# Mutating a nanobody against a Fusobacterium DUF3850 protein

The target is a DUF3850 domain-containing protein from Fusobacterium: MKQVITFKSNPDYYEKEKLGLKCNTVRVFELCDDREYILRDIMSEEIKKEDVVLKIENNETGETFERMISDLTFFATNGVEIYVISWIHKDEVV

The starting nanobody, numbered sequentially rather than by an antibody scheme, is: QVQLVESGGGLVQAGGSLRLSCAASGSKIEYRIVGWYRQAPGKQRELVAAIKGLLPPEYADSVKGRFTLSRDNAKNTVYLQMNSLKPEDTAVYYCNVPKRPDYWGQGTQVTVSS

Predicted complex (target, then binder):
Amino acid sequence: MKQVITFKSNPDYYEKEKLGLKCNTVRVFELCDDREYILRDIMSEEIKKEDVVLKIENNETGETFERMISDLTFFATNGVEIYVISWIHKDEVV
Amino acid sequence: QVQLVESGGGLVQAGGSLRLSCAASGSKIEYRIVGWYRQAPGKQRELVAAIKGLLPPEYADSVKGRFTLSRDNAKNTVYLQMNSLKPEDTAVYYCNVPKRPDYWGQGTQVTVSS
């Protein structure tokens, strides 16, 4: 069973993300965020990134799409930990 | 399966020093949040120090300046250097990785005699 982590985007970013014009999200997490724990599980090699599904949600409409993680970068600057979570674009051809 | 094994506890006189170790297996601790907690008899478990991924360690006020937390990624181990020990530092010390569910070690006893 794959784990799902959901990121909300404003409508303009959501459309670019869905269309493949933007294939990442950059996040800073508040304390005790379950999504951060899962990302750290990947970094710590407890789980594989292929076992996690990214769900991107339009924060106004509630529409979603799902992607596979292609890359996960984690670094610190100015006392803040920053995650760059990248995915593989999936064409939505019907 | 993740396991945490604490070591380095013992009996020491006030003003002395000890170094606790938390050796991890089944998870690379380089990017983990790792905390040290302690529990004295009849008291609630309290946070002593935590190291948060790539950020500097944080300390409880009661131990600032006396305790130093460090990490050795090659040995997959976190250390708590405890200096200027006081009788009130007497407790069982536990290593913790906060996640769902949390991982805890079995603890190591530290006893500081006056």

Every structure and outcome below is a computed prediction that has not been checked by experiment.

## The binder's loops along the target's helical face

The first mutant changes G to K at position 26, in the binder's CDR1, and is predicted to bind more tightly than the starting design. Both residues only graze target E46. Nearby, binder V2 gains a backbone hydrogen bond to that glutamate, while V2 and S27 stop packing against it. The added positive charge may suit this acidic region, although it forms no salt bridge. This mutant becomes the parent, the design on which further mutations are made.

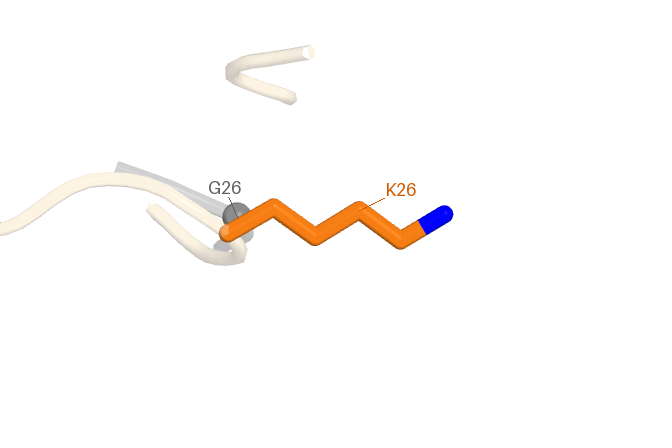
G to K at position 26, with the old side chain gray and the new one orange; target residues, blue in close-ups, are too distant to appear here. Here and below, any dashes link polar atoms that lie close in one sampled model; the discussion ignores those that don't recur across predictions.

Changing P to D at position 98, in CDR3, gives a mutant predicted to bind far more weakly. The proline only brushes target Y37, and the mutant has no reliable placement on the target, so the contacts do not explain the loss. The parent keeps its proline.

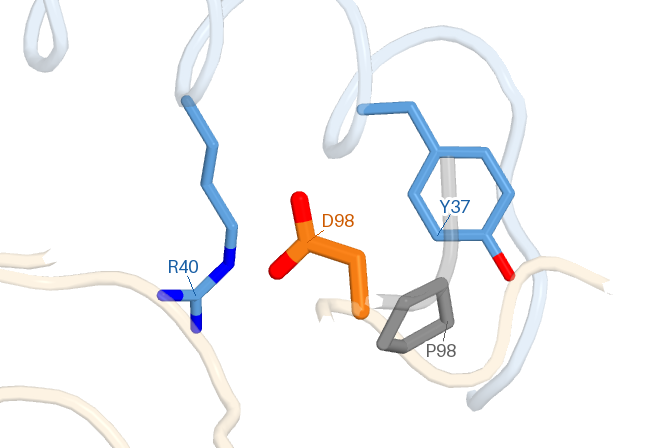
P to D at position 98, with target Y37 and R40.

The next mutant combines R to Y at position 32, in CDR1, with G to P at position 53, in CDR2. It is predicted to bind more tightly. Binder R32 forms salt bridges with target D41 and E46; the tyrosine gives these up, hydrogen-bonds to D41 and lies against R40, D41 and S44. The proline rests on target R40 and F74, where glycine makes little contact, and may also stiffen its loop. Better packing is a plausible cause, but neither mutation can be credited alone. Both pass into the new parent.

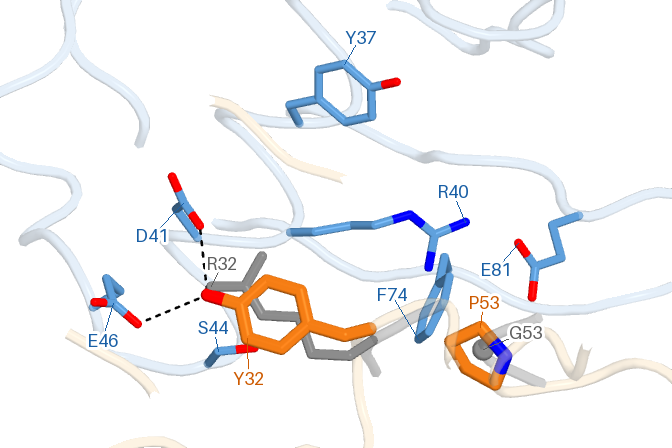
R to Y at position 32 and G to P at position 53, with target Y37, R40, D41, S44, E46, F74 and E81.

## CDR1, CDR2 and the target's strands

With Y to S at position 32 and L to H at position 54, in CDR2, predicted binding is much weaker. In the parent, L54 lies across target F74, F75, A76 and E81, and makes a backbone hydrogen bond to E81. No dependable complex emerges for the mutant. Removing an aromatic ring from the helical face and bringing a polar one to a largely nonpolar patch could each be costly. Neither mutation is kept.

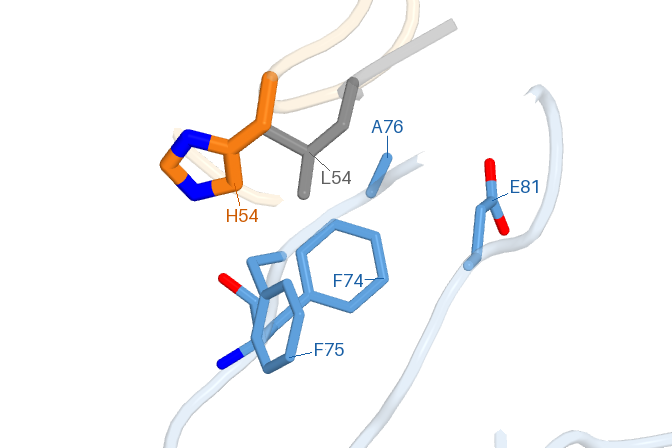
L to H at position 54, with target F74, F75, A76 and E81.

A single mutation, L to F at position 54, is also predicted to weaken binding greatly. Phenylalanine retains only the contact with target F74, while binder L55 takes up contact with target A76. Hydrophobicity alone therefore seems insufficient: the flat ring probably cannot settle where the smaller, branched leucine does. Leucine stays.

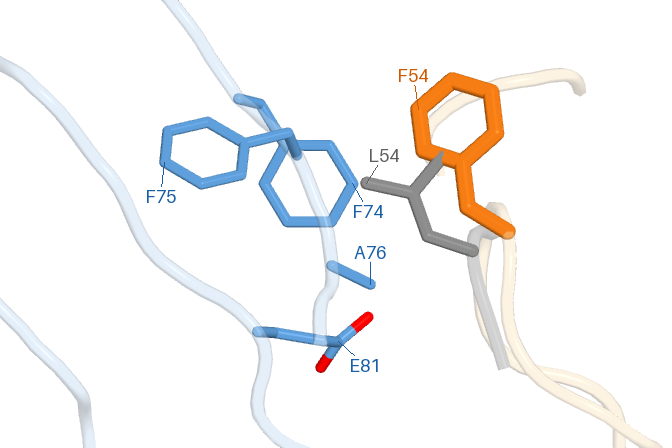
L to F at position 54, beside target F74, F75, A76 and E81.

Mutating Y to R at position 31, in CDR1, yields a design expected to bind far more weakly, and it is set aside. The tyrosine lies against target M43 and F74 and forms a backbone hydrogen bond with target R40. The mutant's binding position is uncertain, but a flexible, charged side chain is likely a poor partner for methionine and phenylalanine.

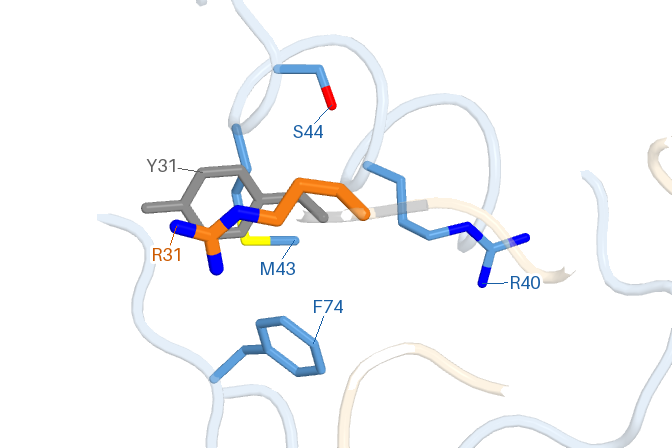
Y to R at position 31, with target R40, M43, S44 and F74.

K to D at position 52, in CDR2, leaves predicted binding about the same. The lysine rests against target E81, and aspartate puts a like charge near it. Among other losses, binder L54 gives up its backbone hydrogen bond to target E81, and binder I33 its packing against target R40. The contacts do not explain why this is tolerated, but they show that a lost bond need not carry a net cost. The parent is unchanged.

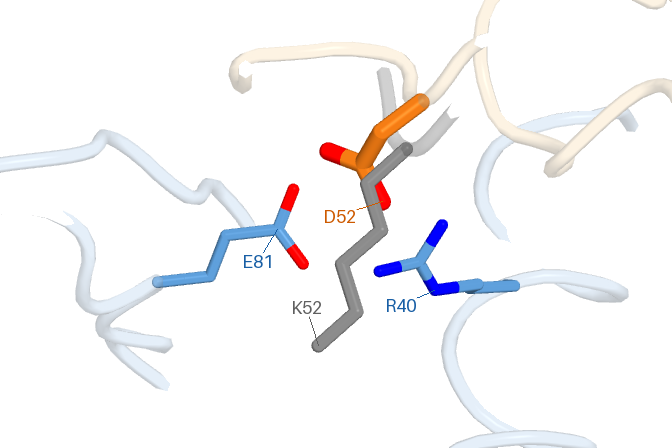
K to D at position 52, with target R40 and E81.

## The surface around target R40 and F74

The mutant with I to L at position 33, in CDR1, is predicted to bind more weakly. Isoleucine sits against target R40, whereas leucine hardly reaches it. The side chains are isomers, so shape is the likely cause: branching next to the backbone may put bulk where the arginine can meet it. Isoleucine is retained.

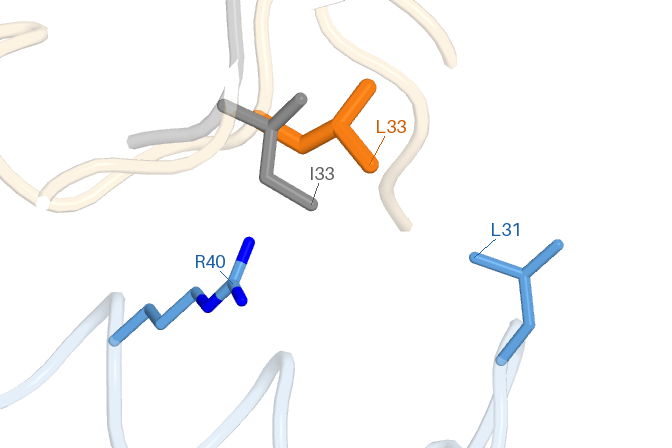
I to L at position 33, with target L31 and R40.

For L to P at position 54, the prediction is much weaker binding. Proline touches the same target residues as leucine but loses the backbone hydrogen bond to E81. Binder P53 also exchanges its packing against target R40 and F74 for a backbone hydrogen bond to R40. New salt bridges from binder K52 to target E36 and E81 do not compensate. Since the position 52 mutant tolerates losing the same bond to E81, altered loop shape and fit are the likelier explanation. The mutation is dropped.

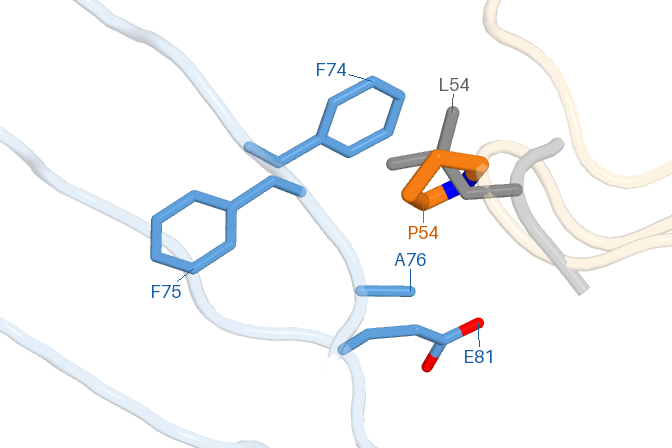
L to P at position 54, with target F74, F75, A76 and E81.

Pairing K to I at position 28 with Y to F at position 31, both in CDR1, gives a mutant predicted to bind far more weakly. The parent's K28 has a salt bridge to target E45 and a backbone hydrogen bond to target S44. Isoleucine removes that charge, while phenylalanine keeps the ring at position 31 but lacks its hydroxyl. The mutant cannot be placed with confidence, and either change could be responsible. The parent stands.

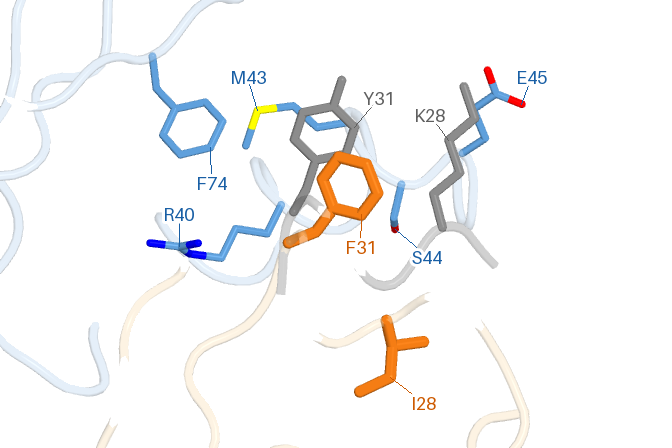
K to I at position 28 and Y to F at position 31, with target R40, M43, S44, E45 and F74.

Next, I to L at position 33 is combined with R to Y at position 100, in CDR3. Modelled binding is far weaker. Leucine again scarcely meets target R40. Binder R100 forms a salt bridge with target D34 and lies against target Y37, but the tyrosine merely skims target E46. The loss exceeds that from the leucine mutation alone, suggesting that the arginine's contacts matter, at least in this combination. Both mutations are discarded.

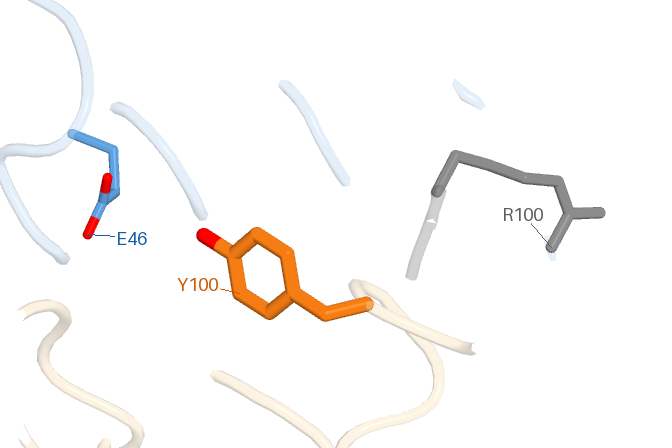
R to Y at position 100, with target E46 and the old binder laid onto the new pose.

A large drop in predicted binding accompanies Y to V at position 31 together with L to Y at position 54. There is no trustworthy pose to inspect. Valine may be too short to span target M43 and F74, and tyrosine may fit the target's strands as poorly as phenylalanine seems to. Their effects cannot be separated, and neither is carried forward.

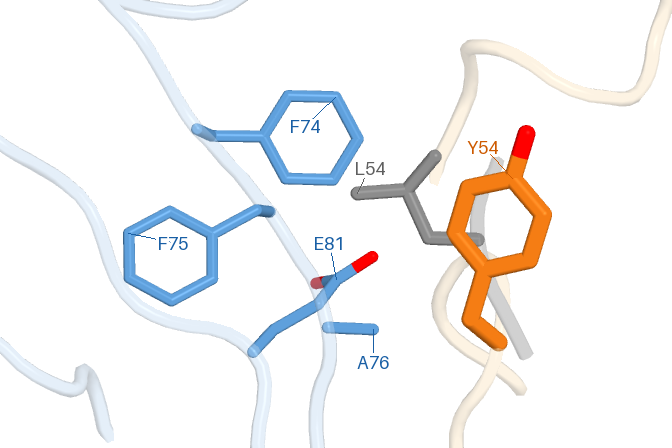
L to Y at position 54, with target F74, F75, A76 and E81.

The mutant carrying Y to N at position 32 and L to R at position 55, in CDR2, is predicted to bind much more weakly. Its arrangement on the target is unresolved. Asparagine can form hydrogen bonds but lacks the broad ring that lies against target R40, D41 and S44. Arginine replaces a compact, nonpolar contact with target G79 and E81, and any attraction to the glutamate apparently cannot rescue the pair. The parent remains as it is.

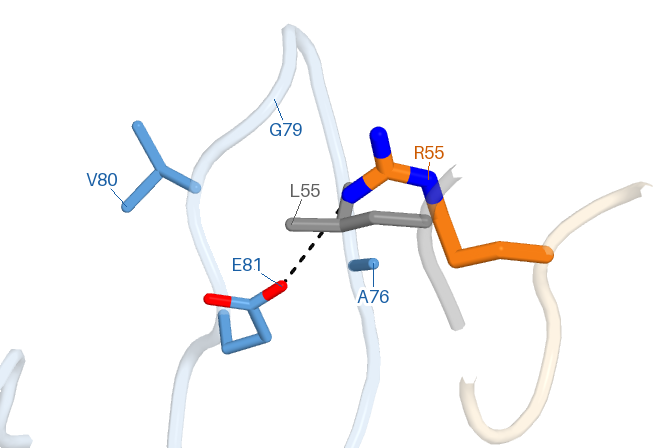
L to R at position 55, with target A76, G79, V80 and E81.

## CDR3 at target Y37 and CDR2 at target F74

P to V at position 98 and K to G at position 99, both in CDR3, together weaken predicted binding. Valine, like proline, makes only glancing contact with target Y37. Glycine removes the lysine's salt bridge to target D41, and binder R100 loses its hold on target D34 and Y37. Removing a proline and adding a glycine may loosen the loop, though neither effect is isolated. The pair is not kept.

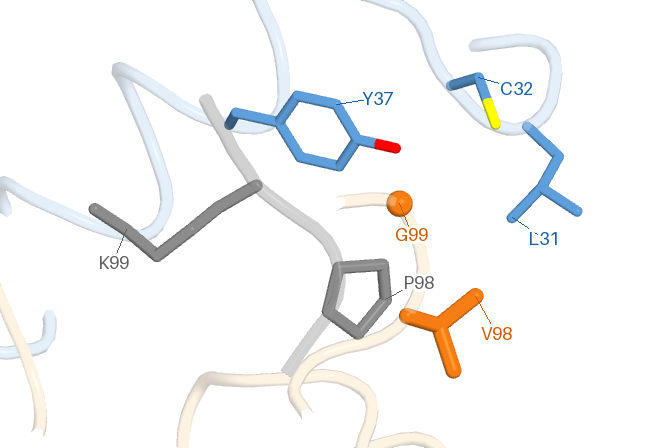
P to V at position 98 and K to G at position 99, with target L31, C32 and Y37 and the old binder laid onto the new pose.

On the current parent, P to D at position 98 is predicted to tighten binding. Aspartate hydrogen-bonds to target Y37 and packs against it, apparently outweighing the loss of backbone hydrogen bonds from binder Q1 and V2 to target E46 and from binder K28 to target S44. This mutant becomes the parent.

The same mutation is strongly disfavored in the earlier parent, which differs only in having R32 and G53. Its value thus seems to depend on one or both of those positions, perhaps through how they seat the binder on the target.

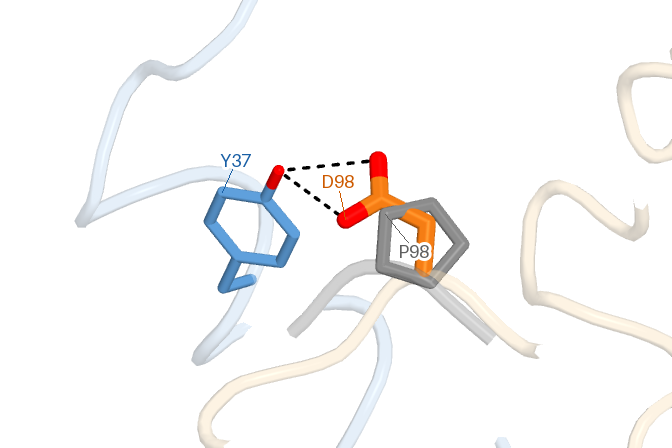
P to D at position 98, with target Y37.

Changing P to R at position 53 produces a mutant predicted to bind far more weakly. Arginine still meets target F74, binder K28 gains a salt bridge to target E45, and binder R100 gains a hydrogen bond to the backbone of target C32. These contacts do not account for the result; the loop may benefit from proline's compactness or rigidity. Proline stays.

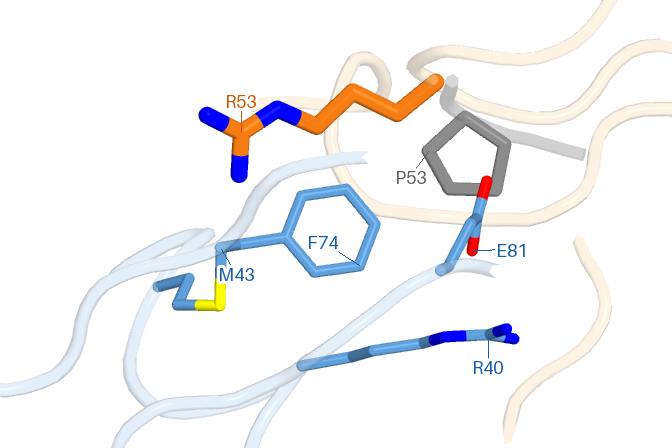
P to R at position 53, with target R40, M43, F74 and E81.

## The interface as a whole

The best design carries G to K at position 26, R to Y at position 32, G to P at position 53 and P to D at position 98. It is predicted to bind far more tightly than the starting nanobody, and its interface is modelled with confidence.

Its sequence is: QVQLVESGGGLVQAGGSLRLSCAASKSKIEYYIVGWYRQAPGKQRELVAAIKPLLPPEYADSVKGRFTLSRDNAKNTVYLQMNSLKPEDTAVYYCNVDKRPDYWGQGTQVTVSS

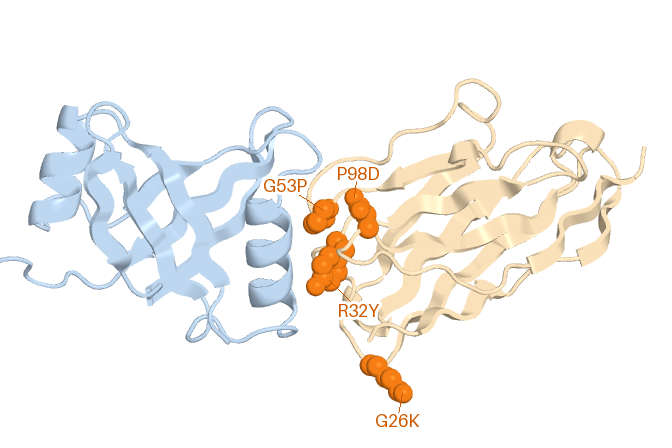
The final complex, with the target pale blue, the binder pale orange and the side chains that differ from the start as orange spheres.

The predictions favor a binder that fits both the target's helical face and its neighboring strands. In CDR1, they favor tyrosine at position 31 against target M43 and F74, tyrosine at 32 against target R40, D41 and S44, and isoleucine at 33 against target R40. Lysine at 26 helps despite making little direct contact.

In CDR2, they favor compact, nonpolar side chains: proline at 53 against target F74, and leucines at 54 and 55 along the strands. Position 52 tolerates either lysine or aspartate.

In CDR3, the preference is polar. Aspartate at 98 hydrogen-bonds to target Y37 when binder Y32 and P53 are present. In the final design, binder K99 forms a salt bridge with target E46, and binder R100 packs against and hydrogen-bonds to target Y37.

The predictions argue against aromatic residues or proline at binder position 54, arginine at 31 or 53, leucine at 33, and probably removing CDR3's positive charges. Extra salt bridges are no guarantee of tighter predicted binding here, where side-chain shape appears to matter at least as much as charge.